# Fitting an antibody to an AsnC/Lrp-family protein

Our target is a transcription regulator AsnC/Lrp ligand binding domain-containing protein from Chloroflexota: MKAYVLVVANPGATKAVYAALSEVKGVTACHEVMGPYDIVAEIDVEDLADVPPILSDHIRTIPGVESTTSLVTFPE

Our starting binder is an antibody Fv: VH: EVQLLESGGGLVQPGGSLRLSCAASGFTSGDYMMHWVRQAPGKGLEWVSSISNDGSKTYYNYKVKGRFTISRDNSKNTLYLQMNSLRAEDTAVYYCARDEKYYIDIWGQGTMVTVSS VL: DIQMTQSPSSVSASVGDRVTITCRASQGISSLLAWYQQKPGKAPKLLIYAASSLQSGVPSRFSGSGSGTDFTLTISSLQPEDFATYYCQQDLLWPLTFGQGTRLEIK

Predicted complex (target, then binder):
Amino acid sequence: MKAYVLVVANPGATKAVYAALSEVKGVTACHEVMGPYDIVAEIDVEDLADVPPILSDHIRTIPGVESTTSLVTFPE
Amino acid sequence: EVQLLESGGGLVQPGGSLRLSCAASGFTSGDYMMHWVRQAPGKGLEWVSSISNDGSKTYYNYKVKGRFTISRDNSKNTLYLQMNSLRAEDTAVYYCARDEKYYIDIWGQGTMVTVSS
Amino acid sequence: DIQMTQSPSSVSASVGDRVTITCRASQGISSLLAWYQQKPGKAPKLLIYAASSLQSGVPSRFSGSGSGTDFTLTISSLQPEDFATYYCQQDLLWPLTFGQGTRLEIK
């Protein structure tokens, strides 16, 4: 199943945050974007219960991450 | 039945090259991320390299980055590892492995690579 | 990199014993941990995925538990065919990393 994480990076930190997101195996796609967010990351997980710990332990701890907003796809 | 079969191992001198192949059968390998994992004689398991299902992203252990190249040909259901500038520390059994998202569910039987000084 | 440390390095036990092997991650990995069994001269075989889920075809005497950094593999009643080396592996961050292995000897 998939979740999309919308990341706001601190000024000047977008490239470093993008690189650190590439270290997360479950991050299947990562895009710098225009608009109110700086990066959109696609996360593929076996269980939705795995999303919050990945966010708190491995994404929000990246230097330069200001905030994250998660969008979870509806089940099929 | 689902199988992975490695080939291309052998004896090679330091600085030499080998190309490993892994033939997948019983499933469509292009649906899966694939790995190479190695095991030196009498030692534990060490991840070597991975490639995404469509081949667009590749990942390498720092010990092999710049020397090894992972690739795949999904029309042939085959995974490859090109190993250049081989060193004695690269001596190991090399396993091909299928990723089921967050774990390896299928391993090949392995192919032995010996780099003698 | 996430270092995976297994304990003990080896264990000797009798048929019928309960055996516990632990694995510690140097940072939190949620439940993204797998256990593999490897018999001498053979490829590894998946036992447990997602810390506690039993792979199809694996005997129910095997179980896994844990989350975060501390994980346990338990064999509830040891059988002679369980002689093997057991590896844990984290699957959250590149590089993927394995524990150093625990060798289980049957008496």

Let's look at the site, numbering each chain sequentially rather than by an antibody scheme. Target K25 sits in a loop and forms salt bridges with heavy-chain D99 and light-chain D91. The heavy chain meets the target's acidic D44–E46 stretch, while the light chain faces a helical surface from D50 to H58.

All structures and binding effects here are a prediction model's informed guesses, not measurements. We compare each mutant with the working design, the best so far.

## 1. Heavy-chain Y103D

We begin in CDR-H3 with Y103D, which is expected to help. The tyrosine only grazes target E46, and the aspartate has no lasting contact, so the benefit may be indirect. Heavy-chain Y102 gains packing against target V51, and light-chain L32 against I54, though hydrogen bonds to K25 and H58 and packing against P53 disappear. We carry Y103D forward.

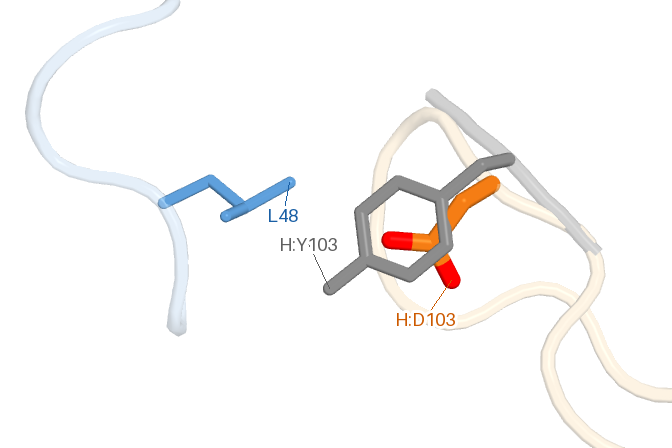
Heavy-chain Y103D near target L48, with the old side chain gray, the new one orange and the target blue. Throughout, dashed lines are the polar contacts of just the one model drawn; the text counts only contacts that most of the models share.

## 2. Light-chain S30I

S30I, in CDR-L1, is predicted to be very damaging. Serine brushes target I54 and H58, whereas isoleucine rests against P53 and I54. But the packing we just gained disappears, as does heavy-chain K57's hydrogen bond to the target T28 backbone. The extra bulk may unsettle the wider interface.

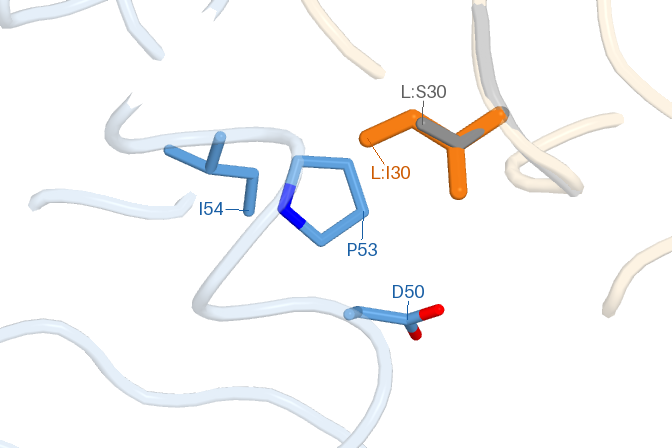
Light-chain S30I with target D50, P53 and I54.

## 3. Light-chain L32M

In the same loop, L32M makes binding less likely, by the model. Leucine lies against target I54, while methionine only skims D50. The binder shifts and heavy-chain Y102 leaves target V51, although light-chain G28 regains its hydrogen bond to H58. Branched leucine may be a better support than flexible methionine.

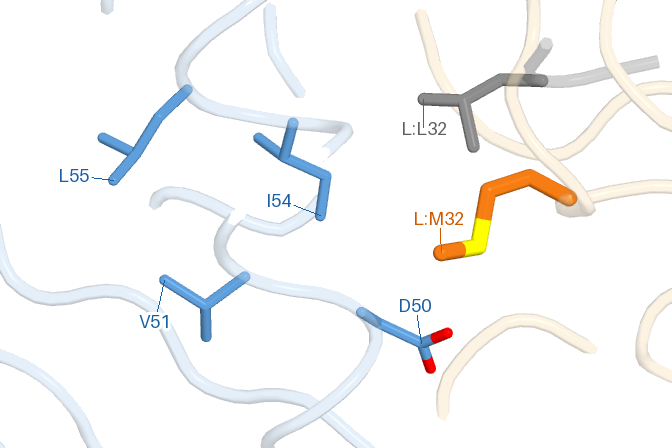
Light-chain L32M with target D50, V51, I54 and L55.

## 4. Light-chain Y49W and L96F

Now we pair Y49W in the framework with L96F in CDR-L3, and this is expected to hurt badly. Beforehand, Y49 has no stable target contact and L96 just reaches target K25. Afterward, the model cannot place the binder reliably. Both side chains grow, so crowding is plausible, but this mutant cannot tell us which matters.

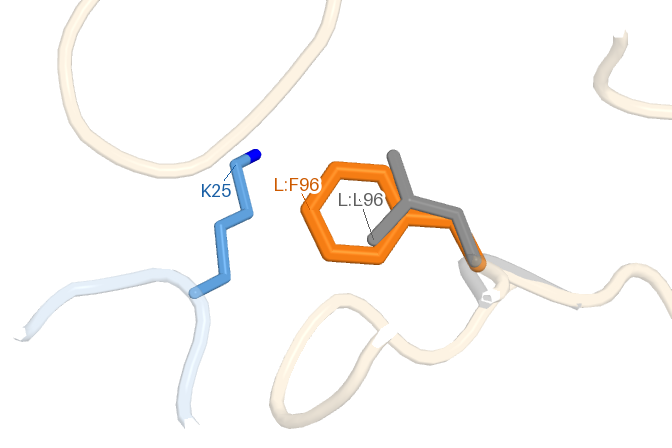
Light-chain L96F, laid onto the earlier pose, with target K25.

## 5. Light-chain L93Y

The model rates L93Y, in CDR-L3, less likely to bind. Tyrosine keeps leucine's contact with target V24 and adds packing and a hydrogen bond to H58. Why the setback? Perhaps because heavy-chain E100 now sits near target E46, bringing like charges together.

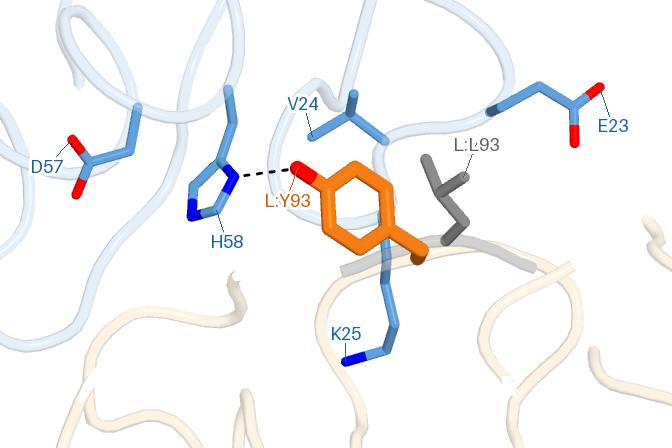
Light-chain L93Y with target E23, V24, K25, D57 and H58.

## 6. Light-chain L92R

Next door, L92R is predicted to be severely damaging. Leucine leans on target H58 while its backbone hydrogen-bonds to that of K25. With arginine, no dependable binding arrangement emerges. A long, charged side chain probably suits this close-fitting spot poorly.

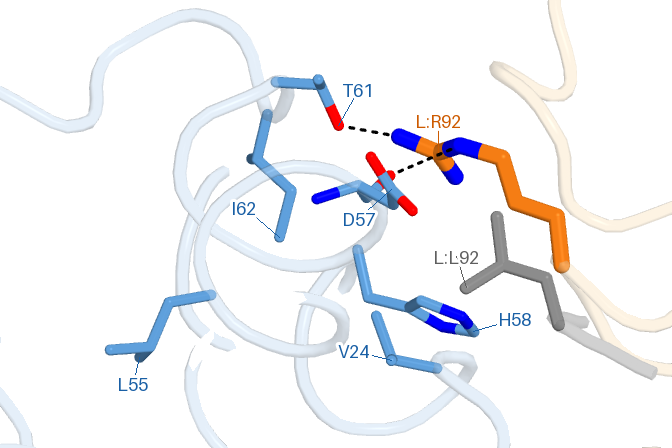
Light-chain L92R with target residues including V24, D57 and H58.

## 7. Heavy-chain H35W

Over in CDR-H1, H35W is expected to hurt. Histidine hardly reaches target K25, whereas tryptophan presses against it, as light-chain L96 now does too. Yet the binder moves, and heavy-chain Y102 loses target V51. The larger ring may gain its contact at the expense of the overall fit.

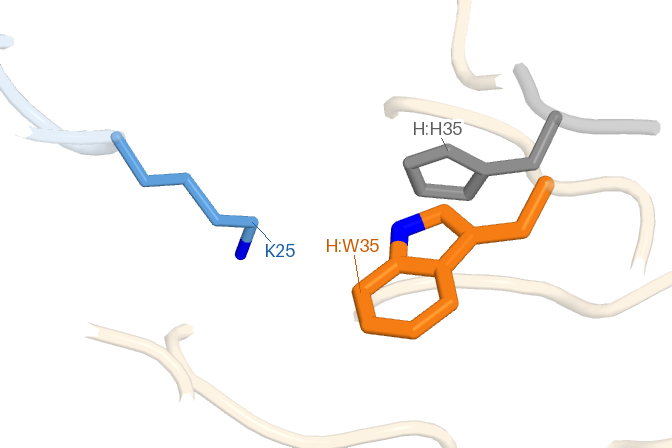
Heavy-chain H35W with target K25.

## 8. Light-chain L93K

With L93K, binding is far less likely, by the model. Leucine's packing against target V24 gives way to lysine's against E23, while the heavy chain loses its contacts with target T28 and V51. Those distant losses may matter as much as the local exchange.

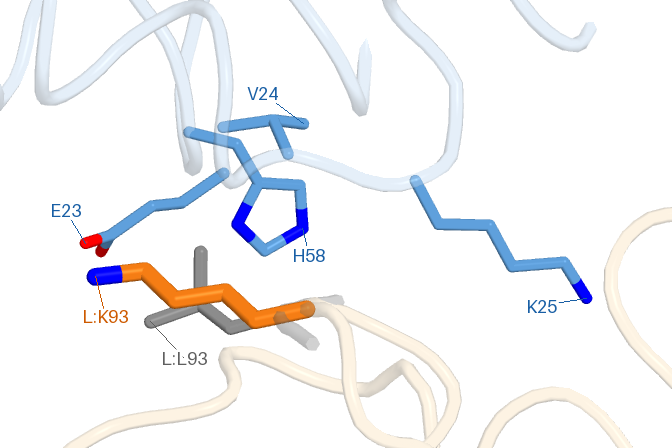
Light-chain L93K with target E23, V24, K25 and H58.

## 9. Heavy-chain N53D and light-chain G28R

Together, N53D in CDR-H2 and G28R in CDR-L1 are predicted to be advantageous. Heavy-chain position 53 has no persistent target contact before or after. Nor does the glycine, but arginine lies along target D57, forms a salt bridge with it, and hydrogen-bonds to H58 through its backbone.

The binder also shifts: heavy-chain Y102 trades target V51 for contacts along D44–E46, and light-chain L32 loosens from I54. The salt bridge is an attractive explanation, though neither substitution is tested alone. Both enter the working design.

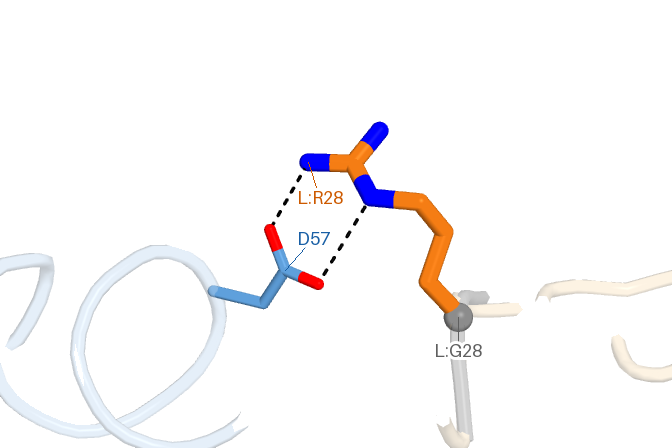
Light-chain G28R with target D57, the old binder laid onto the new pose.

## 10. Light-chain S30I

On this new background, S30I is again expected to hurt badly. Here serine hydrogen-bonds to target D50, and isoleucine swaps that for packing against P53 and I54. Light-chain Y49 and L96 also lose their packing against target E46 and K25. Both attempts suggest that this position prefers something small and polar.

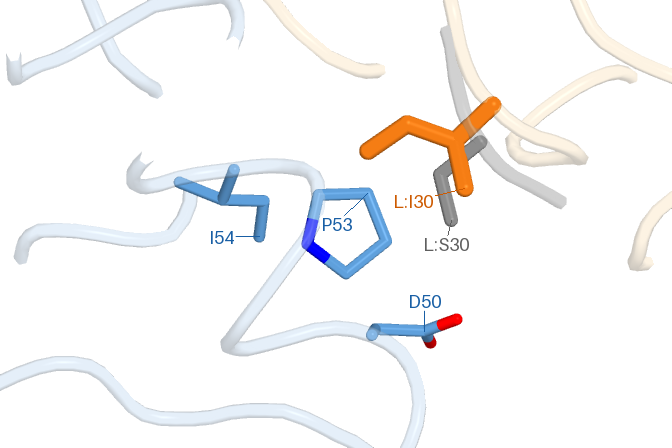
Light-chain S30I with target D50, P53 and I54.

## 11. Light-chain L32R

L32R leaves the antibody much less likely to bind, by the model. Leucine now only brushes target D50 and I54. You might imagine arginine pairing with D50, but the complex becomes too uncertain to interpret. As with methionine, a longer, flexible side chain may fit poorly.

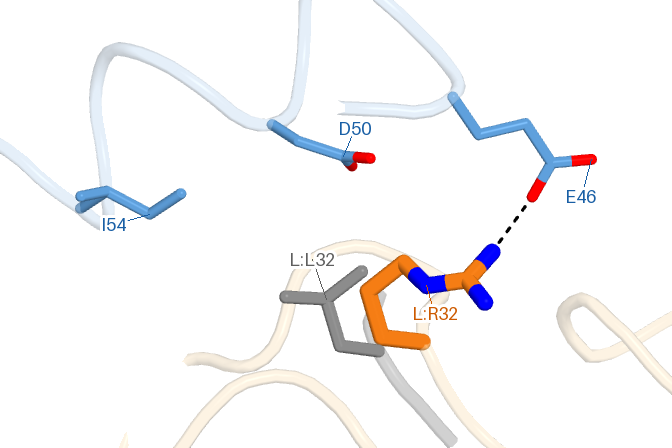
Light-chain L32R with target E46, D50 and I54.

## 12. Light-chain W94N

Back in CDR-L3, W94N is predicted to be highly damaging. Tryptophan covers target E23 and K25 and shares a backbone hydrogen bond with E23. With asparagine, the model finds no convincing placement. The broad ring probably helps hold that backbone pairing in position.

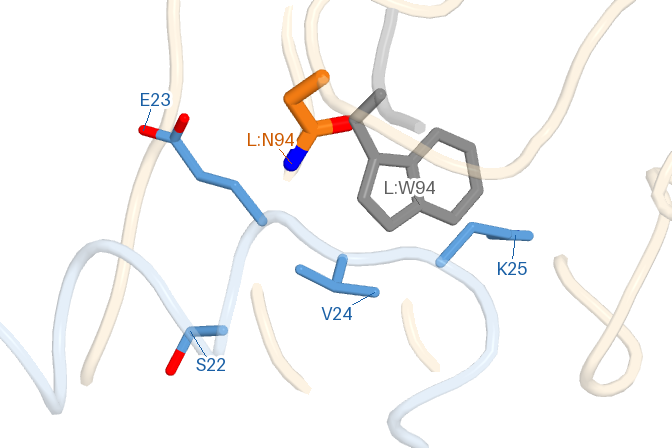
Light-chain W94N with target S22, E23, V24 and K25.

## 13. Light-chain Y49H

The framework substitution Y49H is expected to help greatly. Tyrosine rests against target E46, whereas histidine hydrogen-bonds to it, with no other contact changing. The smaller ring plausibly puts a hydrogen-bond donor at a good distance from the carboxylate. Y49H joins the working design.

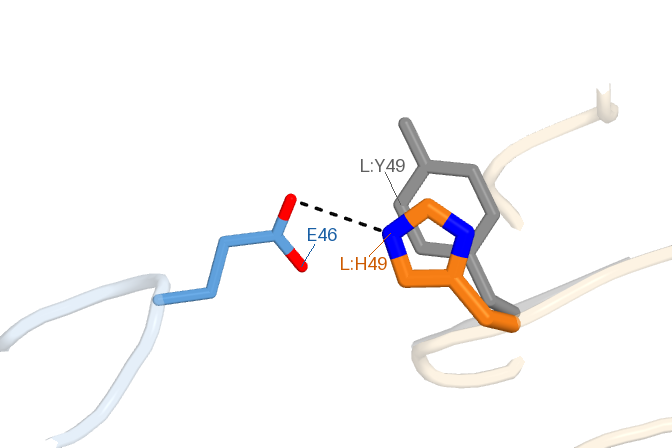
Light-chain Y49H with target E46.

## 14. Light-chain L96F

On its own, L96F is predicted to be very damaging. Leucine sits against target K25, and phenylalanine leaves the binder without a reliable placement, perhaps by crowding that lysine. This could account for mutant 4, although the effect of light-chain Y49W remains unknown.

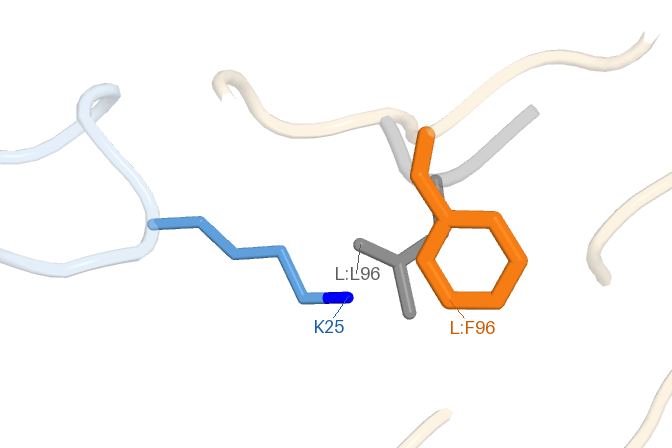
Light-chain L96F with target K25.

## 15. Light-chain R28Q and D91G

Combining R28Q in CDR-L1 with D91G in CDR-L3 makes binding far less likely, by the model. Glutamine keeps the packing against target D57 and the backbone hydrogen bond to H58, but loses the salt bridge. Glycine gives up aspartate's salt bridge to target K25 and scarcely contacts it. Heavy-chain contacts rearrange too. Lost charge pairing is the likely cause, but we cannot divide the blame.

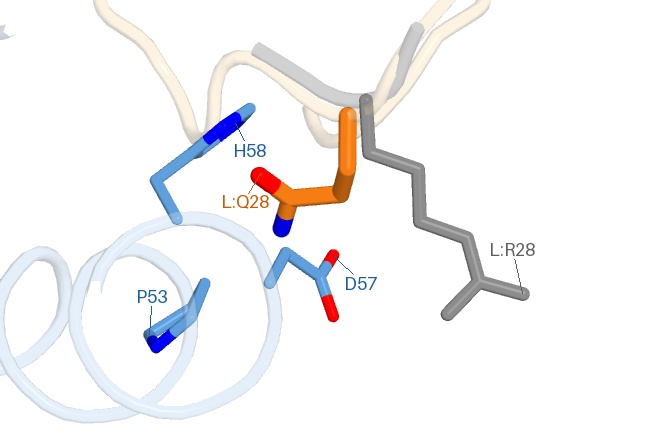
Light-chain R28Q with target P53, D57 and H58.

## 16. Light-chain L93K

We return to L93K, and this time it is predicted to be tolerated, with essentially no change. Lysine keeps leucine's contact with target V24 and adds packing and a hydrogen bond to H58, while light-chain L92 loses target I54. Unlike in mutant 8, the heavy-chain contacts survive, which may explain the milder result. The working design keeps leucine.

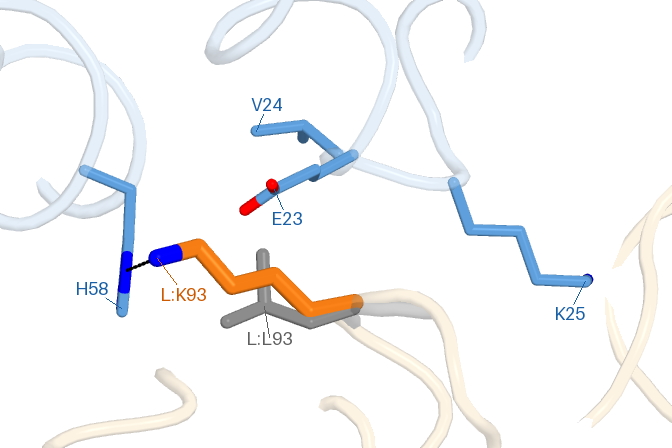
Light-chain L93K with target E23, V24, K25 and H58.

## What this target wants

The best design is mutant 13, carrying heavy-chain N53D and Y103D with light-chain G28R and Y49H. By the model, it is far more likely to bind than the start, and its interface is confidently predicted.

Here is its sequence: VH: EVQLLESGGGLVQPGGSLRLSCAASGFTSGDYMMHWVRQAPGKGLEWVSSISDDGSKTYYNYKVKGRFTISRDNSKNTLYLQMNSLRAEDTAVYYCARDEKYDIDIWGQGTMVTVSS VL: DIQMTQSPSSVSASVGDRVTITCRASQRISSLLAWYQQKPGKAPKLLIHAASSLQSGVPSRFSGSGSGTDFTLTISSLQPEDFATYYCQQDLLWPLTFGQGTRLEIK

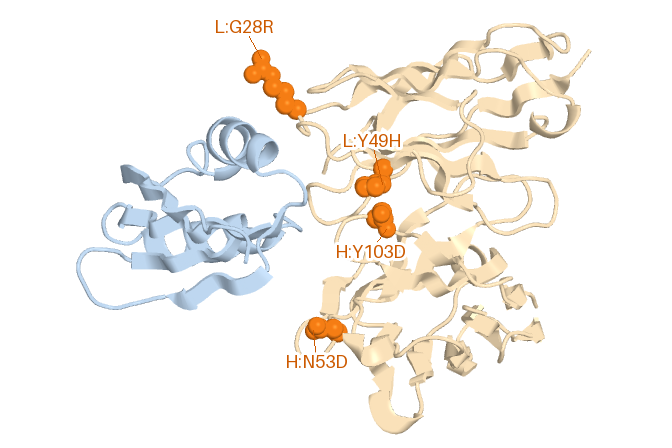
The whole final complex, with the target pale blue, the binder pale orange and side chains changed from the start as orange spheres.

So what do the predictions favor? Around target K25, they favor acidic partners at heavy-chain 99 and light-chain 91, with light-chain L92, W94 and L96 supplying close packing, and L92 and W94 pairing with the target backbone.

Along the target's acidic surface, they favor well-placed donors and positive charges. On the light chain, that means histidine at 49 for target E46, a small serine at 30 for D50, and probably arginine at 28 for D57. Heavy-chain K101 and Y102 hold the D44–E46 stretch and K57 reaches T28, though these, like heavy-chain D99, are never varied. Heavy-chain 103 does better as aspartate than tyrosine, even without a direct contact.

The predictions argue against larger rings at heavy-chain 35 and light-chain 96, beside target K25. On the light chain, they also disfavor isoleucine at 30, longer side chains at 32 and 92, and loss of the tryptophan at 94, while nothing tried at 93 beats leucine. An added contact seems worth having only when the rest of the interface can accommodate it.